The surface this binder covered was mostly loop. Two stretches rich in glycine and hydrophobic side chains formed one part of the site, and a tyrosine and a cluster of helical lysines formed the other. The target was a DUF2846 domain-containing protein from Flavobacteriaceae, and the binder was a 63-residue minibinder that laid two helices across it.

Target sequence: MKNILVLLVILAQSTLAFAQPPLETSTVYFTRANALGALINFTYFDGEEAIGKFNGLGYFVYECEPGKHLFWARSENKSFVEAELQPGGTYLIDVVPKMGGLKASVRLIPVDVSDYKMKKIQKLVTKQEARTFSEEELAEIQTDMAEVIARGMENYEKMQEKGKDVKQLSPEMTISEDDLVFVKKSKK

Starting binder: SKEELRALKSYVFTIFDKTSEAIEEIRRNAKSDIGLDLADFLEEQLEKTNSEVTKYFEELEKQ

Modelled complex:
């Protein structure tokens, strides 16, 4: 009986010593803080996977594995961001519409805390709840846009072959959740 | 004609883009909340007008 207790204590200590922390995910905010072309949906992807679709002002929050990602959005055009994400990091991509053409086009812009647009983005995130997408909605987008996804990945490969610059979301561009809180200054 | 309507739409939508860029320049160069609040106000008016004009062109395109 006495040796069993000592063995249990040793086993408990051994399991604690070999425990590894769980791998932290990365978090990316996609913020559409400009309502030009508000009637036009933009569709968002991570590599070959559909991650969202919506129109108008709003934002959504995407949790993913750390490391390398290709984020892109599609409307009349396609816009790409190469990302390298730290474990547990939070990142911000601003979604900028342009109207020059028959329908709205999209640009994805990586943003850090020093960006002049931070207060505008903070107001959006503070005033609205994040858009959410069900697994069924994402699966429908994935199916309906299979050819769009294939062409988007082909377009990206061609950009790389031509040596075109692709916007970078660098690992150091992380933000805190406090950076997304809007606080209106008191007037005097 | 469809070609004329498309050209007019493109011209008007380019004006919206240029106005939006000017508002962002005001925001970028703001030295206080006065400039930031002005940029927010102007942007809100532009976005409302853009929505109304877009709907107007959509109605014309149905004819």
């Amino acid at each position: 009986m006495k040796n069993i207790l000592v063995l249990l204590v040793i086993l408990a200590q051994s399991t604690l010593a070999f425990a590894q922390p769980p791998l932290e995910t990365s978090t990316v905010y996609f913020t559409r803080a400009n309502a030009l072309g508000a009637l036009i949906n933009f569709t968002y992807f991570d590599g070959e996977e559909a991650i969202g679709k919506f129109n108008g002002l709003g934002y959504f929050v995407y949790e993913c594995e750390p490391g390398k990602h290709l984020f892109w959005a599609r409307s009349e055009n396609k816009s790409f961001v190469e990302a390298e994400l730290q474990p547990g990091g939070t990142y911000l991509i601003d979604v900028v519409p342009k109207m020059g053409g028959l329908k709205a086009s999209v640009r994805l812009i990586p943003v850090d805390v020093s960006d002049y647009k931070m207060k505008k983005i903070q107001k959006l995130v503070t005033k609205q709840e994040a858009r959410t997408f069900s697994e069924e909605e994402l699966a429908e987008i994935q199916t309906d846009m299979a050819e769009v996804i294939a062409r988007g990945m082909e377009n990206y490969e061609k950009m790389q072959e031509k040596g075109k610059d692709v916007k970078q979301l660098s690992p150091e561009m992380t933000i805190s959740e406090d950076d997304l809180v809007f606080v209106k200054k008191s007037k005097k | 004609s469809k070609e004329e309507l498309r050209a007019l739409k493109s011209y008007v939508f380019t004006i919206f883009d240029k106005t939006s860029e000017a508002i962002e320049e005001i925001r970028r160069n703001a030295k206080s909340d006065i400039g930031l609040d002005l940029a927010d106000f102007l942007e809100e008016q532009l976005e409302k007008t853009n929505s109304e004009v877009t709907k107007y062109f959509e109605e014309l395109e149905k004819q």

All structures and binding effects here, however plausible, were computed rather than measured. Every swap was made in the binder.

Relative to the starting design, the mutant with p.Phe13Asn and p.Asp17Leu was predicted to bind far worse. Binder Phe13 had rested on target Met99, while binder Asp17 lay against target Lys98 and Met99 and hydrogen-bonded to the backbone of Met99 and Gly100. The mutant could not be placed reliably, but leucine's side chain cannot make those bonds, and asparagine offers little hydrophobic surface.

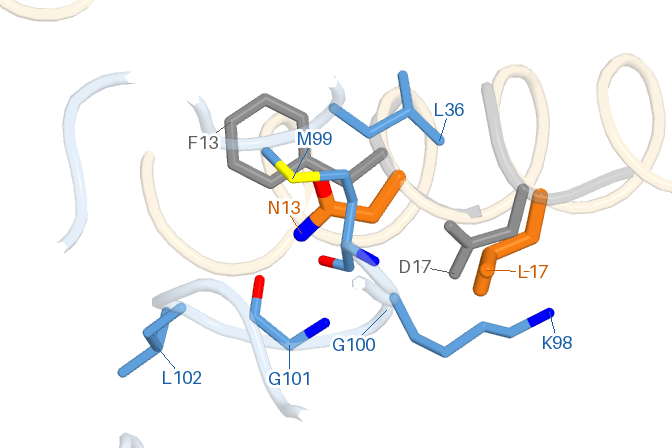
The swaps p.Phe13Asn and p.Asp17Leu on the earlier pose, with old side chains gray, new ones orange and target residues, including Lys98, Met99 and Gly100, blue. The close-ups each come from a single predicted structure, whose polar contacts are dashed; the description keeps to bonds found in a majority of the models.

Against the target, p.Phe13Ile with p.Asp40Trp made for a far worse predicted binder. The pair removed the aromatic ring resting on target Met99 and the acid that had formed a salt bridge with target Lys123. With no trustworthy pose, either loss could have been responsible.

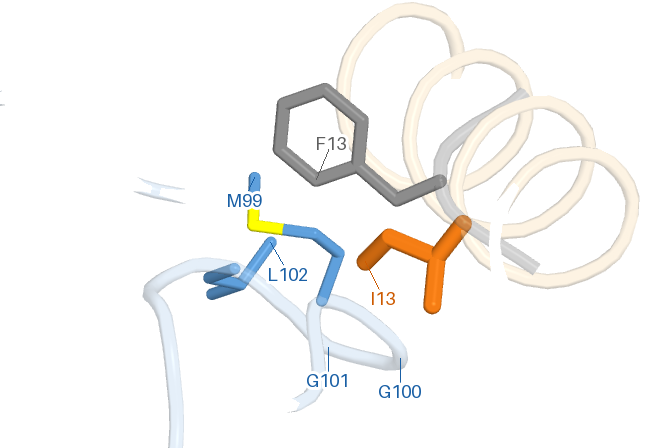
The swap p.Phe13Ile on the earlier pose, beside target Met99 through Leu102.

Predicted binding with p.Glu24Asp and p.Asn50His worsened. Binder Glu24 had hydrogen-bonded to target Tyr116 and paired with target Lys120, while binder Asn50 touched target Leu36 and bonded to the Gly37 backbone. The new contacts were uncertain, though the shorter aspartate may have struggled to reach its partners.

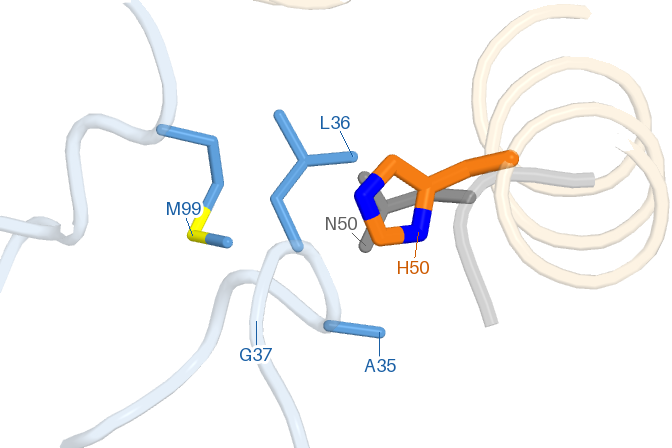
The swap p.Asn50His near target Ala35, Leu36, Gly37 and Met99.

Relative to the start, p.Arg6Tyr with p.Lys9Met was expected to bind about the same, and neither was kept. Binder Tyr6 lost the arginine's contact with target Leu102. Binder Met9 traded a hydrogen bond to that leucine's backbone for packing against target Gly101 and Leu102, so gains and losses may have cancelled.

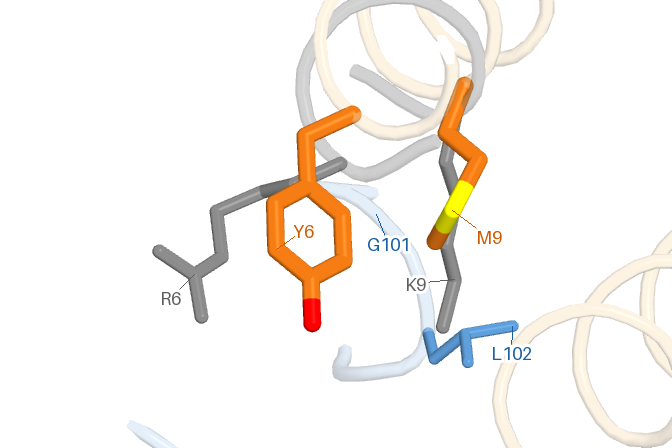
The swaps p.Arg6Tyr and p.Lys9Met with target Gly101 and Leu102.

On its own, p.Glu43Asn made for a worse binder in the model. It removed the charge that binder Glu43 had used to pair with target Lys120, a plausible cost, although the asparagine's placement remained unclear.

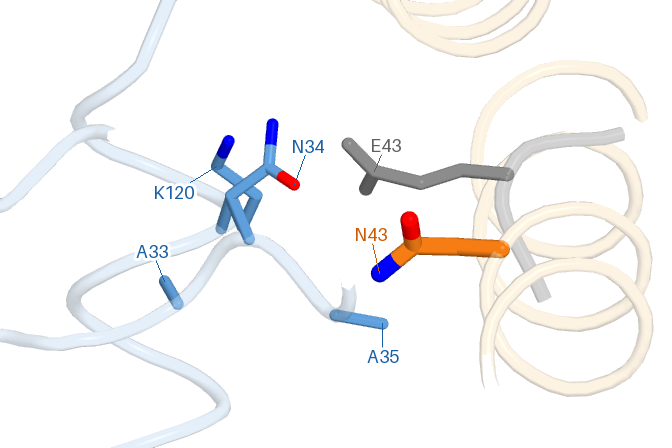
The swap p.Glu43Asn near target Asn34, Ala35 and Lys120.

Computed binding with p.Glu43Val and p.Glu58Val worsened sharply. Valine could not keep the salt bridge to target Lys120 either, whereas binder Glu58 had only grazed target Leu39. That made position 43 the likelier cause, but no dependable pose emerged and the swaps were not tested apart.

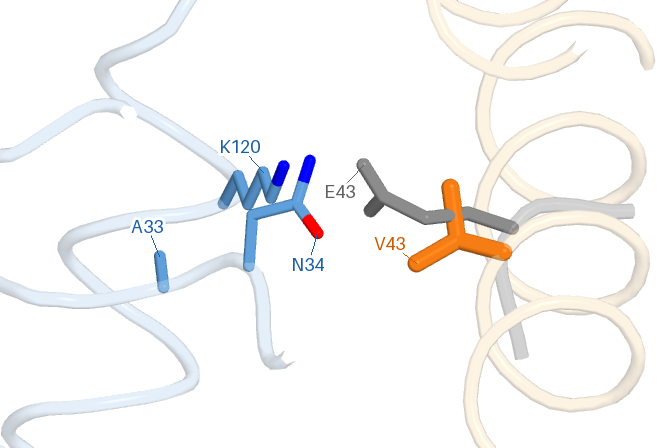
The swap p.Glu43Val near target Ala33, Asn34 and Lys120.

Relative to the start, p.Ser20Asn with p.Glu43Asn was predicted to bind better, and this became the best design so far. Binder Asn20 kept serine's hydrogen bond to target Asn34 and added packing against target Leu36. Binder Asn43 hydrogen-bonded to target Lys120, which lost its salt bridges to binder positions 24 and 43. Since p.Glu43Asn alone had hurt, the gain pointed to Asn20, either by itself or in concert with Asn43.

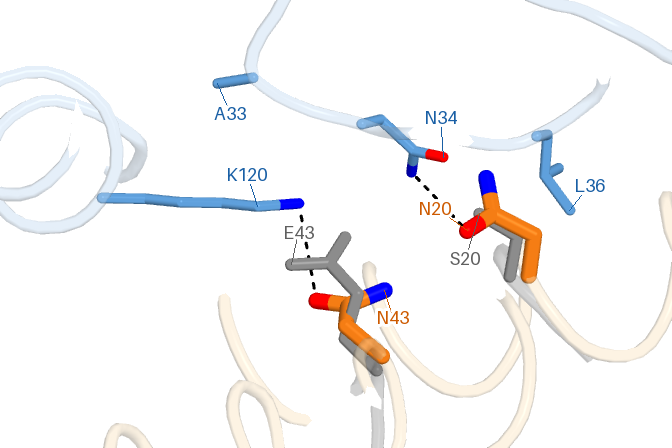
The swaps p.Ser20Asn and p.Glu43Asn with target Asn34, Leu36 and Lys120.

Against the target, p.Asn43Arg made for a far worse predicted binder. No reliable pose was found, but replacing the hydrogen-bond partner of target Lys120 with a long, positive side chain probably brought repulsion or crowding.

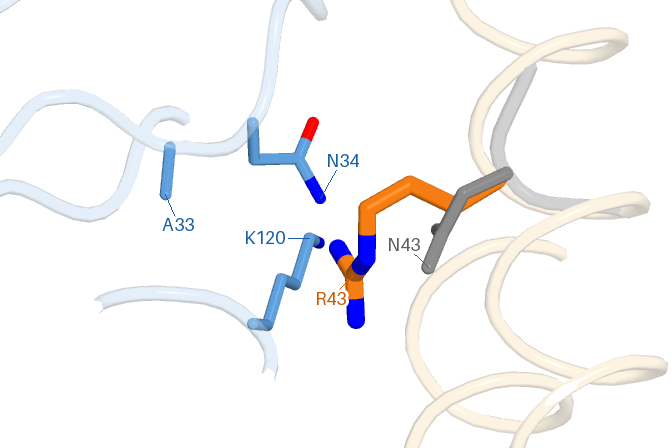
The swap p.Asn43Arg on the earlier pose, near target Ala33, Asn34 and Lys120.

Modelled binding with p.Asp17Leu and p.Glu47Arg worsened greatly. Binder Glu47 had lain against target Asn34 and Ala35, bonding to the latter's backbone. The new arrangement was unresolved, but this was another poor result for a mutant unable to make Asp17's bonds to the target backbone at Met99 and Gly100.

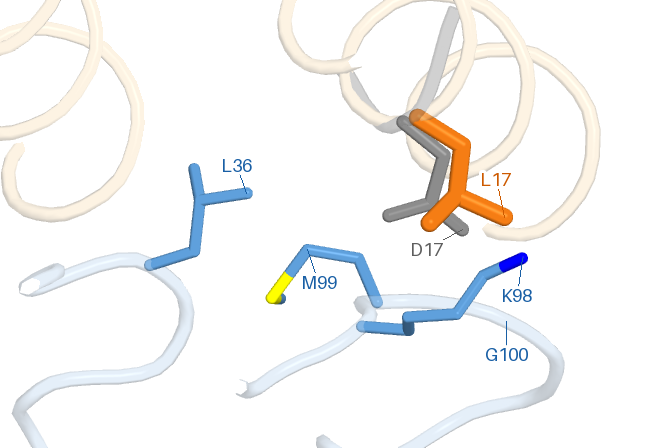
The swap p.Asp17Leu on the earlier pose, beside target Lys98, Met99 and Gly100.

Relative to the best design so far, p.Asn50Trp with p.Tyr56Leu was expected to bind better, and both were carried forward. Binder Asn50 had touched target Leu36 and Met99 and bonded to the Gly37 backbone. Tryptophan gave up that bond but spread across target Leu36, Gly37, Leu39, Ile40 and Met99, a greasy patch suited to its broad ring. Binder position 56 made no lasting contact before or after, so Trp50 was the likelier contributor, though it was not tested alone. Meanwhile, binder Asn43 switched its hydrogen bond from target Lys120 to Asn34.

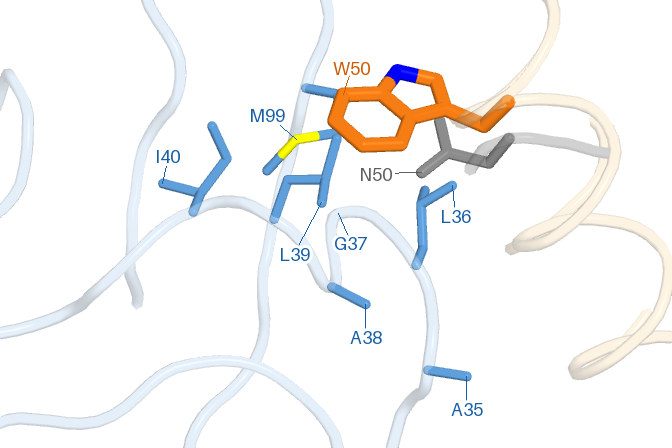
The swap p.Asn50Trp among target Leu36, Gly37, Leu39, Ile40 and Met99.

Restoring the original residue with p.Asn43Glu made for a far worse binder in the model. Binder Asn43 had by now been bonding to target Asn34 and the Ala35 backbone. Glutamate could not be placed with confidence, but having beaten asparagine in the starting design, it apparently no longer fitted once binder Asn20, Trp50 and Leu56 were present. A position's preference can depend on the rest of the binder.

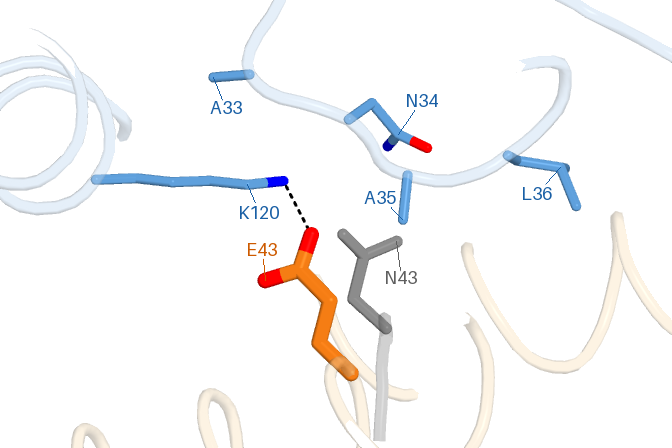
The swap p.Asn43Glu near target Asn34, Ala35 and Lys120.

Predicted binding with p.Asp17Thr and p.Arg28Tyr fell steeply. Binder Arg28 had leaned on target Tyr116, and where the new side chains settled was unclear. Threonine, like the leucine tried earlier, lacks the carboxylate with which binder Asp17 could grip the target backbone at Met99 and Gly100. That was a plausible cause, although position 17 was never changed alone.

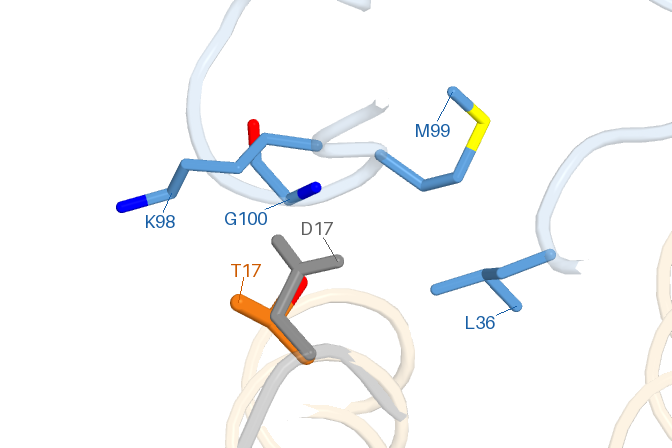
The swap p.Asp17Thr on the earlier pose, beside target Lys98, Met99 and Gly100.

Relative to the best design so far, p.Asn43Val with p.Leu46Val was predicted to bind far worse. The pose was uncertain, but valine at binder position 43 could not reproduce the hydrogen bonds to target Asn34 and Ala35. At 46, it may have been too short to reach target Leu36 as leucine had.

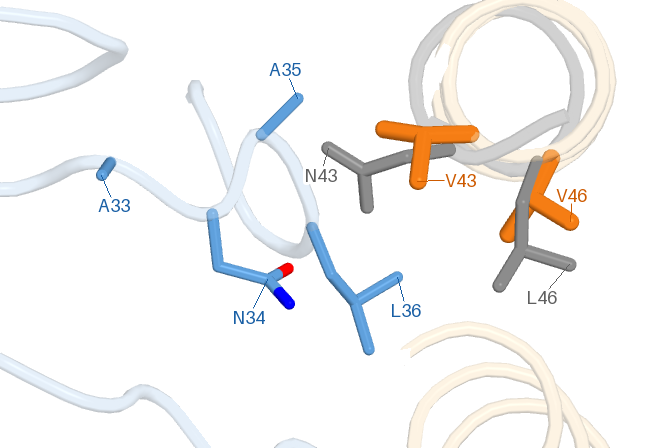
The swaps p.Asn43Val and p.Leu46Val on the earlier pose, near target Asn34, Ala35 and Leu36.

Against the target, p.Glu47Gly made for a better predicted binder, and it was kept. Binder Glu47 had been lying against target Ala35, Leu36 and Ala38 and bonding to the backbone of Gly37 and Ala38, whereas glycine only brushed Ala35 and Leu36. Those local losses did not explain the gain. Elsewhere, binder Thr54 met target Leu39 and binder Asp33 regained a salt bridge with target Lys119, while binder Leu46 left target Leu36. Removing the side chain may have let the second helix settle more comfortably over the loop.

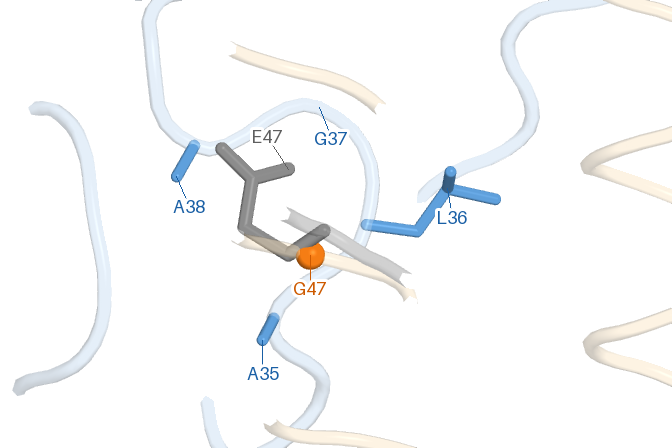
The swap p.Glu47Gly beside target Ala35, Leu36, Gly37 and Ala38.

Computed binding with p.Phe16Tyr and p.Asp37Trp worsened. Binder Tyr16 rested on target Leu36 as phenylalanine had, but binder Trp37 found no lasting partner where aspartate had formed salt bridges with target Lys123 and Lys184. Binder Asp17 also lost its bond to the target's Gly100 backbone. The missing charge seemed the likelier cost, though the added hydroxyl could not be ruled out.

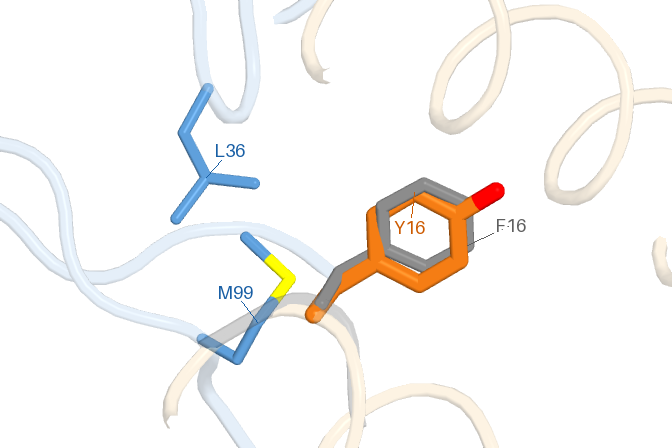
The swap p.Phe16Tyr with target Leu36 and Met99.

Relative to the best design so far, p.Phe16Val with p.Asp33His was expected to bind worse. Binder Val16 still touched target Leu36 and added Met99, but binder His33 gave up the salt bridge to target Lys119. The first helix gained packing against target Leu102, while binder Trp50 slipped off target Leu39 and Ile40 and binder Asp17 lost its bond to target Gly100. The losses apparently outweighed the gains, and either swap could have contributed.

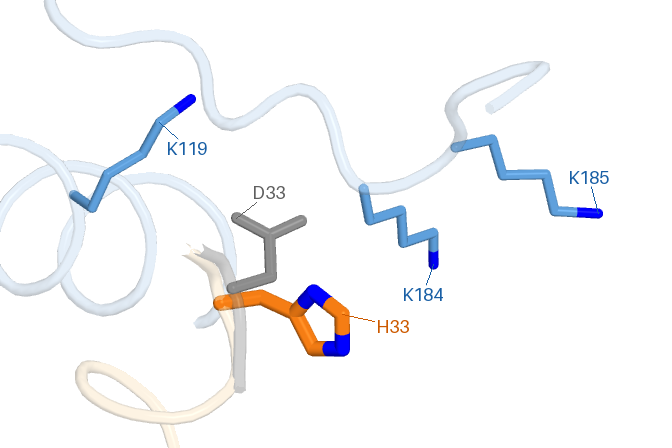
The swap p.Asp33His near target Lys119, Lys184 and Lys185.

The best design overall carried p.Ser20Asn, p.Glu43Asn, p.Glu47Gly, p.Asn50Trp and p.Tyr56Leu. It was predicted to bind far better than the start, and its interface was modelled with confidence.

Final binder: SKEELRALKSYVFTIFDKTNEAIEEIRRNAKSDIGLDLADFLNEQLGKTWSEVTKLFEELEKQ

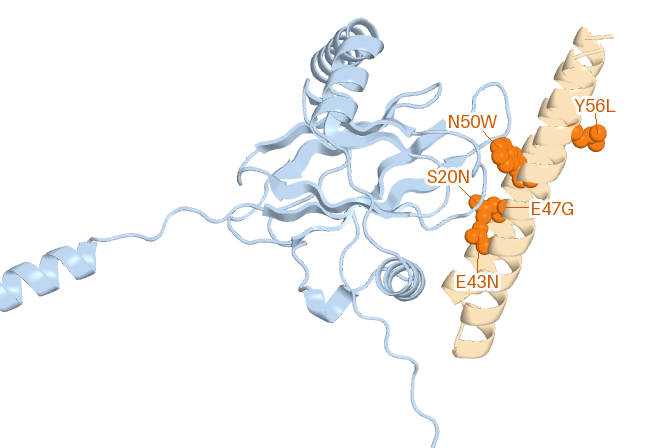
The whole final complex, with the target pale blue, the binder pale orange and the side chains that differ from the start as orange spheres.

On the binder's first helix, the predictions favored phenylalanines at 13 and 16 against target Met99 and Leu36, and an aspartate at 17 to hold the target backbone at Met99 and Gly100. An asparagine at 20 reached target Asn34 and Leu36, and a glutamate at 24 reached target Tyr116 and Lys120. On the second helix, they favored a broad tryptophan ring at 50 over the hydrophobic loop, glycine at 47, and acids at 33, 37 and 40 facing the target's lysines. Asparagine suited position 43, but only in designs that also had binder Asn20.

The swaps to avoid, many of them judged only in pairs, were those that removed binder Phe13 or Asp17, stripped the acids at 33, 37 or 40, or put arginine or valine at 43. Glutamate there also became a predicted liability once binder Asn20, Trp50 and Leu56 were in place.